The surface this antibody Fv covered was a patch of strands, loops and a short helical stretch on single-strand DNA-binding protein from Spiroplasma, mixing acidic side chains with aromatic and polar ones. All structures and effects here came from computer prediction, and none was confirmed by experiment.

Target sequence: MNNVTIIGQIEGAPQLIYSSKDGNKKLYKFVLRVPRWSKAKENTVVNDYINVKIWNSVLGDEDDYFDQAYIAIEGRLVSFGITDSQNYGNELVANKIMQLN

Starting Fv: VH: QVQLVQSGAELKKPGASVKLSCKASGYTFTEYYISWVKQATGQGLEWIGEIGLPIDQIYYNEKFKGRATLTADKSTSTAYMELRSLRSEDSAVYFCARSEPGVGLDIWGTGTTVTVSS VL: DIQMTQSPSSLSASVGDRVTITCKASDHIRGLLAWYQQKPGQAPRLLISGASNLHTGVPSRFSGSGTGKDYTLTISSLQPEDFATYYCQQIKKYPRTFGGGTKVEIK

Here is the predicted structure of the unmutated complex.
């Protein structure tokens, strides 16, 4: 089973990384900032920065997805093949997205 | 204690380049963005671009893209802006500022004056 | 690009006056707006974030409001140190555009 549910904030801006010739299929990349909470620390917050890819058919109205928008994502972790050896890269591929604010 | 210290005034001829520095102290440099802002004499503020250190991303105002280059040296907590092919209209004060996402520019440098004259 | 139209460009006021400055965005910015104060020869200073959140150390006579495209900065009782130029900035999208500024002068 490969299913990820995650809530965080968009960091920066979504970037177009692929567009088909007719412009009907577009792939976007963005970073999701997800805080780690620790009750033992003096309100110090450490963030995880998660790479997300999303097709325009899943993203919908791009104006709802902006810097610092609160969002929920359901998707899967996908690895890339190693071209030069040692480590697999991982990214979250979104199957569903929802604006929470 | 949190501060951004900018490099000194620059006098340049048209066609030259300038590289401005912005040294951060009193906070964790890699957890914030650094923005650059232009203000010509008697004019308003113009956003040039910013470097998002937590995500290693750089964003430019299209007006400056191709002439401005933003970099940072994490080991010295210093941000840089290089502006090439200088023109007289580039004469301005250039500020660096710390940006916190969703907040804005909460800490400003004192600015560096660049004068471009033949 | 989201254009920010700020008005008035200048105004004259007396100490104790209520001052209102407006900023209109060309597109909805969802409250992702900051206000800055700048005195001559100085760097700007953050006053308001998120359209209405008073920044640390800023006097309570400053307030911000607005939704959608229309935002205001209000100074409830103008003080001598408030004579300055004020700028808005949208931070929803890139580029992070500023308004043209409002110069507040002593009458």
């Amino acid at each position: 089973m490969n299913n990820v549910t995650i809530i965080g904030q968009i960091e920066g801006a979504p970037q177009l990384i692929y567009s088909s010739k007719d412009g009907n299929k577009k792939l976007y990349k963005f970073v999701l900032r997800v805080p780690r909470w620790s009750k033992a620390k003096e309100n110090t917050v450490v963030n995880d920065y998660i790479n997300v890819k999303i097709w325009n058919s899943v993203l919908g109205d791009e104006d709802d997805y902006f810097d610092q928008a609160y969002i929920a994502i359901e998707g899967r972790l996908v690895s890339f093949g190693i071209t030069d050896s040692q480590n697999y890269g991982n990214e979250l591929v979104a199957n569903k997205i929802m604006q929470l604010n | 204690q949190v501060q951004l210290v900018q490099s000194g005034a620059e006098l340049k001829k048209p066609g030259a380049s300038v590289k401005l520095s912005c040294k951060a102290s009193g906070y964790t440099f890699t957890e914030y963005y650094i923005s650059w802002v232009k203000q010509a004499t008697g004019q308003g503020l113009e956003w040039i671009g910013e470097i998002g250190l937590p995500i290693d991303q750089i964003y430019y105002n299209e007006k400056f893209k191709g002439r401005a280059t933003l970099t940072a040296d994490k080991s010295t907590s210093t941000a840089y802006m290089e502006l090439r092919s200088l023109r007289s209209e580039d004469s301005a004060v250039y500020f660096c500022a710390r940006s916190e996402p969703g907040v804005g520019l909460d800490i400003w440098g004192t600015g560096t004056t660049v004068t471009v004259s033949s | 690009d989201i254009q920010m139209t700020q008005s008035p460009s200048s105004l004259s006021a007396s100490v104790g006056d209520r001052v209102t400055i407006t900023c209109k965005a060309s597109d909805h910015i969802r409250g992702l707006l900051a206000w800055y104060q700048q005195k001559p020869g100085q760097a700007p200073r953050l006053l308001i974030s998120g359209a209405s959140n008073l920044h640390t150390g800023v006097p309570s006579r400053f307030s911000g409001s607005g939704t959608g495209k229309d935002y205001t900065l209000t100074i409830s009782s103008l003080q001598p140190e408030d004579f300055a130029t004020y700028y808005c900035q949208q931070i929803k999208k890139y580029p992070r555009t500023f308004g043209g500024g409002t110069k507040v002068e002593i009458k």

Numbering runs sequentially along each chain, not by an antibody scheme. Each candidate was built on the current lead, initially the starting Fv, and compared with it.

The first candidate combined heavy-chain P101L with light-chain R30A. Pro101, in CDR-H3, had rested against target Gln68. Arg30, in CDR-L1, had formed a salt bridge with target Asp64, leaned on Phe66 and hydrogen-bonded to Gln99. The predicted binding outlook was strongly negative. The Fv could not be placed reliably on the target. Losing the arginine's contacts was a plausible cause, but the bulkier leucine may have contributed.

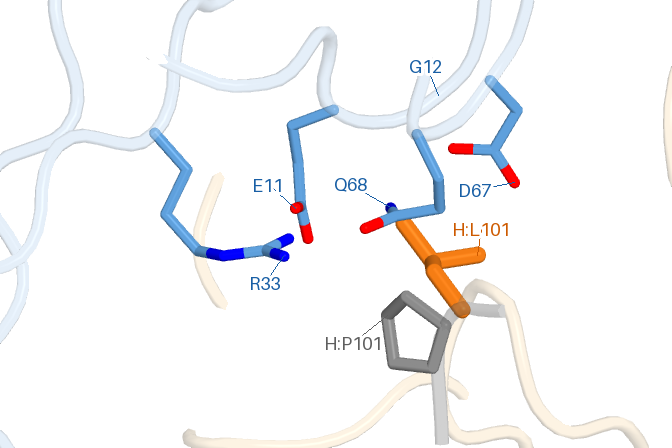
Heavy-chain P101L near target Glu11, Asp67 and Gln68, with the old side chain gray, the new one orange and target residues blue. Only one of the repeated predictions is pictured each time, with dashes for its possible hydrogen bonds; the text counts only contacts that most of the models share.

Heavy-chain I55Y replaced a CDR-H2 isoleucine nestled against target Glu11, Val31 and Tyr49. Predicted affinity went sharply down. No trustworthy binding pose emerged, suggesting that this spot suited a compact aliphatic group better than a long aromatic one.

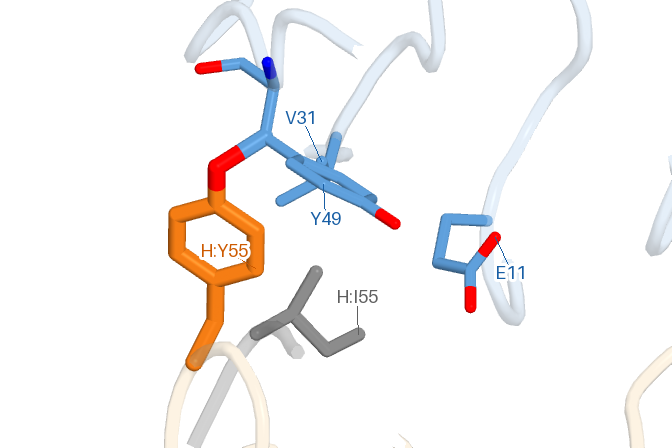
Heavy-chain I55Y with target Glu11, Val31 and Tyr49.

Heavy-chain P101S put serine in place of the proline beside target Gln68. In the prediction, this binder performed like the current lead, which stayed. The serine hydrogen-bonded to target Glu11 and Gln68, but heavy-chain Gln57 lost its bond to target Gln15, and light-chain Arg30 its salt bridge to Asp64. Gains and losses may have cancelled.

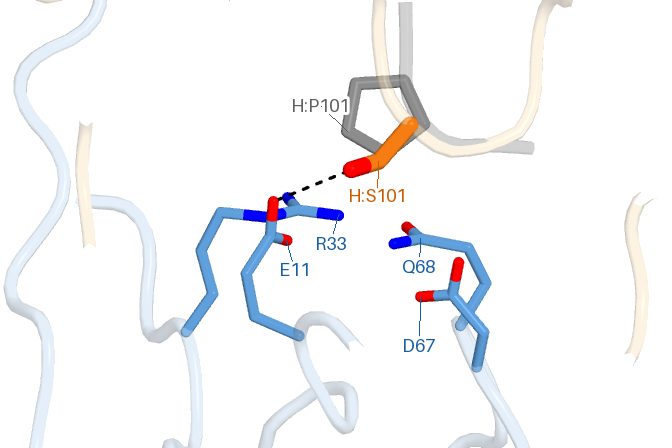
Heavy-chain P101S with target Glu11, Asp67 and Gln68.

Heavy-chain Y33R changed a CDR-H1 tyrosine that had touched and hydrogen-bonded to target Glu11. Following this substitution, predicted binding was enhanced, and the candidate became the lead. Arg33 formed salt bridges with both Glu11 and Asp67 of the target, so a long cation probably served these two carboxylates better than a neutral phenol. Nearby, heavy-chain Tyr59 settled against target Gly12, and heavy-chain Gln57 traded its bond to Gln15 for contact with Glu11, including a backbone hydrogen bond.

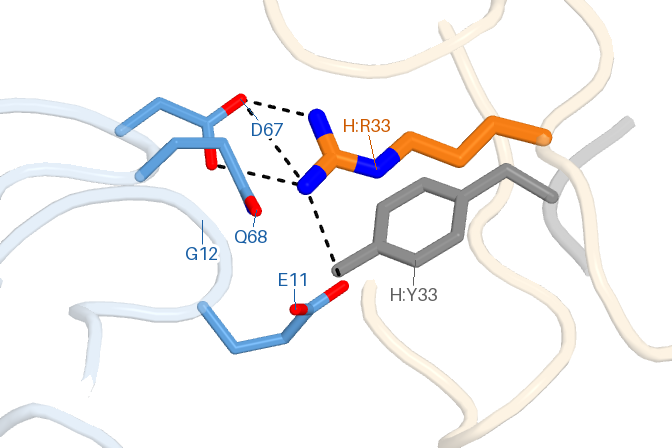
Heavy-chain Y33R with target Glu11, Gly12, Asp67 and Gln68.

Light-chain Y94N swapped out the CDR-L3 ring lying across target Gly12 and Ala13. The computed outlook for binding was negative. Asparagine only grazed Ala13, although light-chain Lys93 made additional contact with target Asp63. Glycine and alanine leave the backbone exposed, and a broad ring probably covered it better than a short amide.

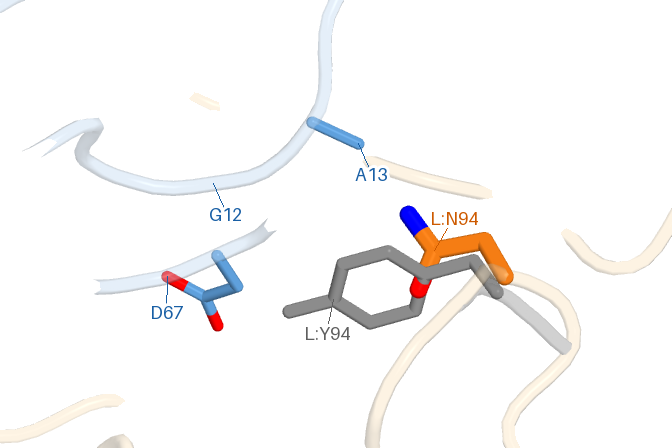
Light-chain Y94N with target Gly12, Ala13 and Asp67.

Light-chain R30T replaced the arginine that engaged target Asp64, Phe66 and Gln99 and, in this lead, the backbone of Asn101. Modelled affinity went down. Threonine kept no consistent contact, presumably lacking both the reach and the charge. Alanine lacks them too, so its substitution may explain part of the first candidate's result.

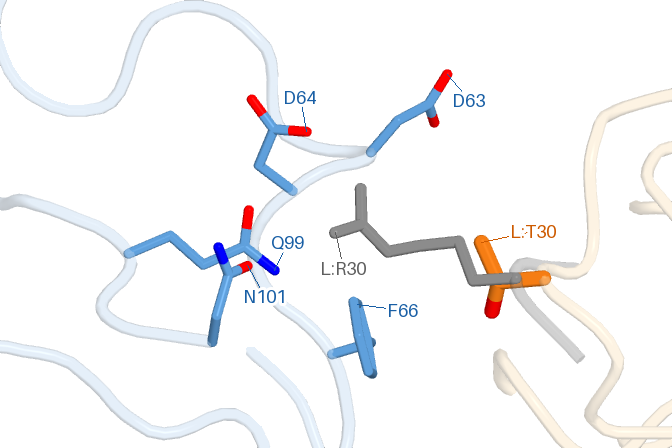
Light-chain R30T with target Asp64, Phe66, Gln99 and Asn101.

Heavy-chain G52I added a side chain at a CDR-H2 position that had made no stable contact. The binder bearing it was predicted to outperform the current lead and took its place. Ile52 sat against target Glu11, probably filling empty space along that residue's nonpolar stem. The gain came even though heavy-chain Gln57 let go of Glu11 and heavy-chain Glu50 ended up near the like-charged target Asp67.

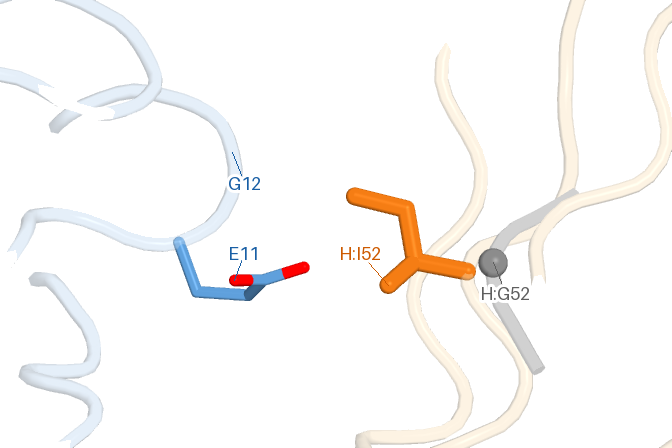
Heavy-chain G52I with target Glu11 and Gly12.

Heavy-chain I34M/P101A altered a CDR-H1 isoleucine with no regular target contact, along with the proline next to target Gln68. Predicted binding was essentially unaltered, and neither substitution was kept. Met34 stayed off the target while Ala101 preserved the Gln68 contact. Together with the serine result, this suggested that other small residues could stand in for the proline.

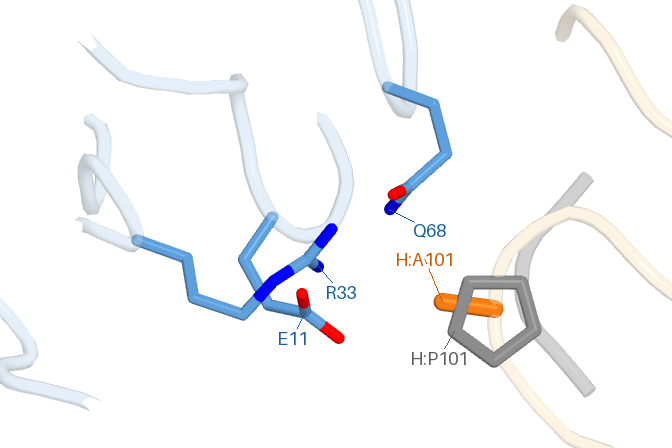
Heavy-chain P101A with target Glu11, Arg33 and Gln68.

Light-chain L32Y enlarged a CDR-L1 leucine that bordered target Phe66. The predicted outlook was neutral, so the lead remained. Tyrosine met the same phenylalanine and found no new partner, apparently exchanging one hydrophobic contact for another of similar value.

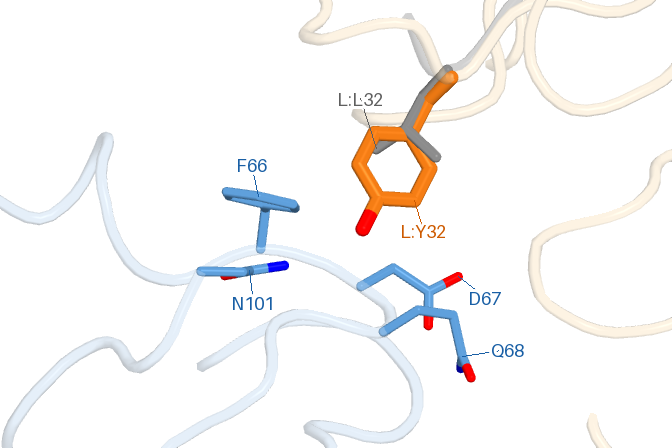
Light-chain L32Y with target Phe66, Asp67, Gln68 and Asn101.

Heavy-chain R33S/Y59H replaced the arginine bridging target Glu11 and Asp67, plus a CDR-H2 tyrosine that by then covered Gly12 and Ala13 and hydrogen-bonded to the Ala13 backbone. Computed affinity fell steeply. Ser33 had no lasting contact, and His59 merely brushed Gly12 and Ala13. The lost salt bridges probably mattered, given the earlier gain from arginine, but the two effects could not be separated.

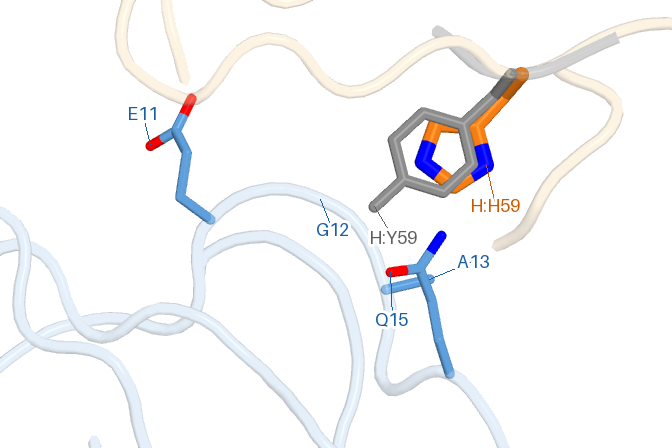
Heavy-chain Y59H with target Glu11, Gly12, Ala13 and Gln15.

Heavy-chain I52A trimmed the isoleucine resting against target Glu11. This binder was predicted to underperform the current lead. Alanine no longer held that contact, and neither the return of the bond between heavy-chain Gln57 and target Gln15 nor relief of the Glu50 repulsion made up for it. With glycine and alanine both behind isoleucine, the position appeared to need enough bulk to reach Glu11.

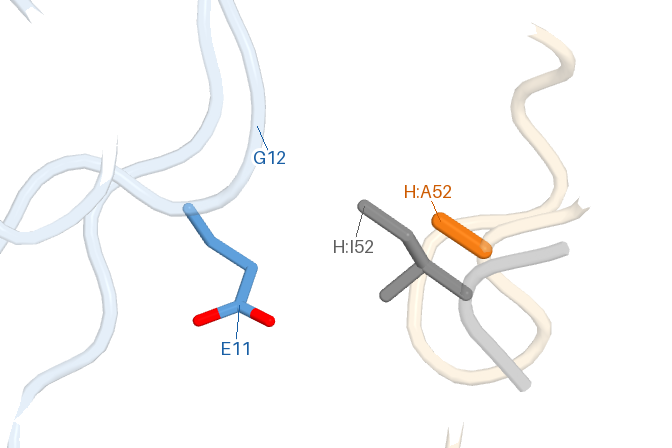
Heavy-chain I52A with target Glu11 and Gly12.

Light-chain L32Y/R96K changed the leucine beside target Phe66 and a CDR-L3 arginine that lay against Asp67 and formed a salt bridge with it. Following these substitutions, binding was predicted to improve, and the pair was carried forward as the new lead. Lys96 kept both interactions with Asp67. Tyr32 now touched target Phe66 and Gln68 and hydrogen-bonded to Asn101 and the Gln68 backbone. Light-chain Lys92 gained a backbone-to-backbone bond with target Asp67, and light-chain Tyr94 also hydrogen-bonded to that residue.

Since L32Y alone had been neutral, the smaller lysine may have let the light-chain loops settle more closely. R96K was never tried alone, however, so it could have acted independently or together with the tyrosine.

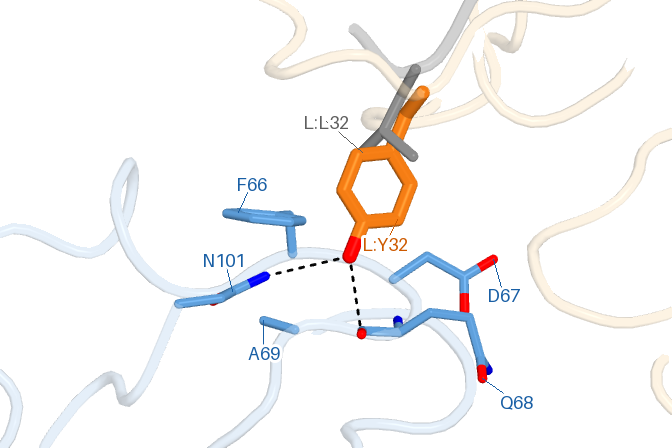
Light-chain L32Y with target Phe66, Asp67, Gln68, Ala69 and Asn101.

Heavy-chain I55Y came together with light-chain Y94L. The isoleucine had contacted target Glu11, Val31 and Tyr49, while the tyrosine had covered Gly12 and Ala13 and bonded to Asp67. The modelled binding outlook was very poor. The prediction gave no dependable arrangement of the complex. I55Y had done the same alone in an earlier lead, so the leucine's share was unknown.

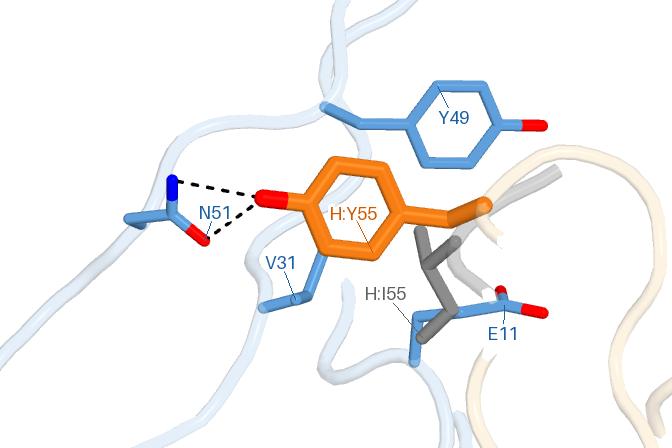
Heavy-chain I55Y with target Glu11, Val31, Tyr49 and Asn51.

Heavy-chain I55F with light-chain I91V changed that same CDR-H2 isoleucine and a CDR-L3 isoleucine that only skimmed target Asp67. Predicted affinity dropped. Phe55 retained Glu11, Val31 and Tyr49 as neighbors, and Val91 remained marginal. However, heavy-chain Ile52 lost target Glu11, heavy-chain Pro54 lost Tyr49, and light-chain Arg30 lost its bond to Gln99. The ring may have nudged CDR-H2 out of position, consistent with the tyrosine results, though a valine effect could not be excluded.

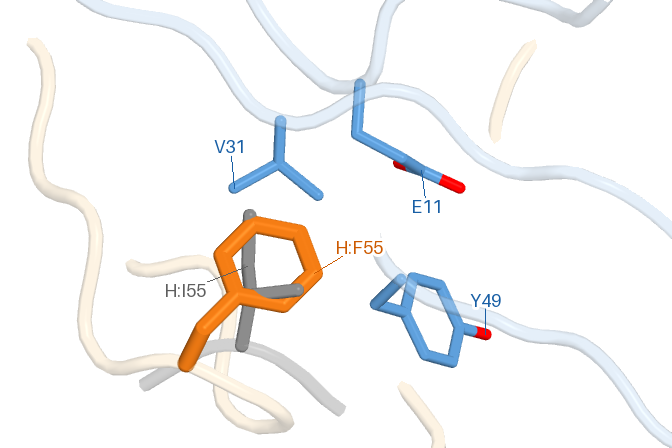
Heavy-chain I55F with target Glu11, Val31 and Tyr49.

Light-chain I91L exchanged the isoleucine at the fringe of target Asp67 for its isomer. The binder was expected to perform like the current lead and was not adopted. Leucine made equally faint contact, so the altered branching probably meant little to the interface.

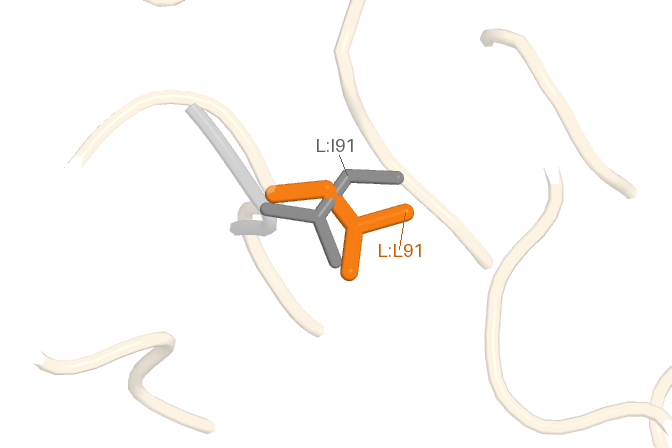
Light-chain I91L, with no target residue close enough to be drawn.

The best design overall carried heavy-chain Y33R/G52I and light-chain L32Y/R96K. It was predicted to bind far better than the starting Fv, with a confidently modelled interface.

Final Fv: VH: QVQLVQSGAELKKPGASVKLSCKASGYTFTEYRISWVKQATGQGLEWIGEIILPIDQIYYNEKFKGRATLTADKSTSTAYMELRSLRSEDSAVYFCARSEPGVGLDIWGTGTTVTVSS VL: DIQMTQSPSSLSASVGDRVTITCKASDHIRGYLAWYQQKPGQAPRLLISGASNLHTGVPSRFSGSGTGKDYTLTISSLQPEDFATYYCQQIKKYPKTFGGGTKVEIK

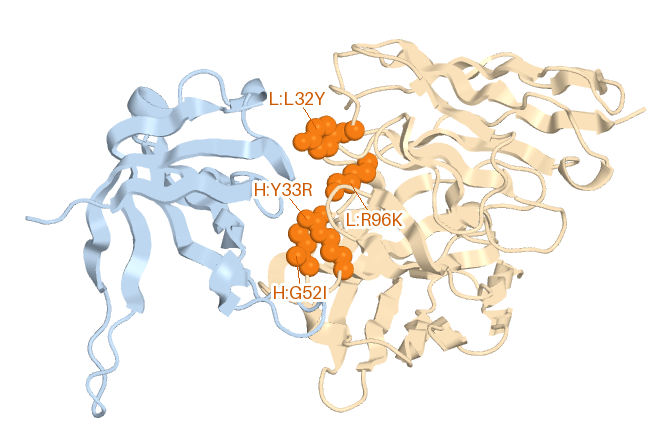
The whole final complex, with the target pale blue, the binder pale orange and side chains that differ from the start as orange spheres.

For this target, the predictions favored long positive side chains facing the acidic residues: heavy-chain Arg33 between Glu11 and Asp67, light-chain Lys96 at Asp67, and light-chain Arg30 at Asp64. Light-chain Lys93 also paired with Asp63, though it was never varied. They favored branched aliphatic residues at heavy-chain 52 and 55, against the target's Glu11, Val31 and Tyr49 patch, and tyrosines over Gly12 and Ala13, with firmer evidence for light-chain 94 than for heavy-chain 59. Light-chain Tyr32, beside target Phe66 and Gln68, was part of a gain only when paired with Lys96.

Small residues at heavy-chain 101 and leucine at light-chain 91 were tolerated without benefit. The predictions argued against aromatic rings at heavy-chain 55, very small residues at heavy-chain 52, giving up the ring at light-chain 94, and replacing the arginines at heavy-chain 33 or light-chain 30 with short neutral side chains.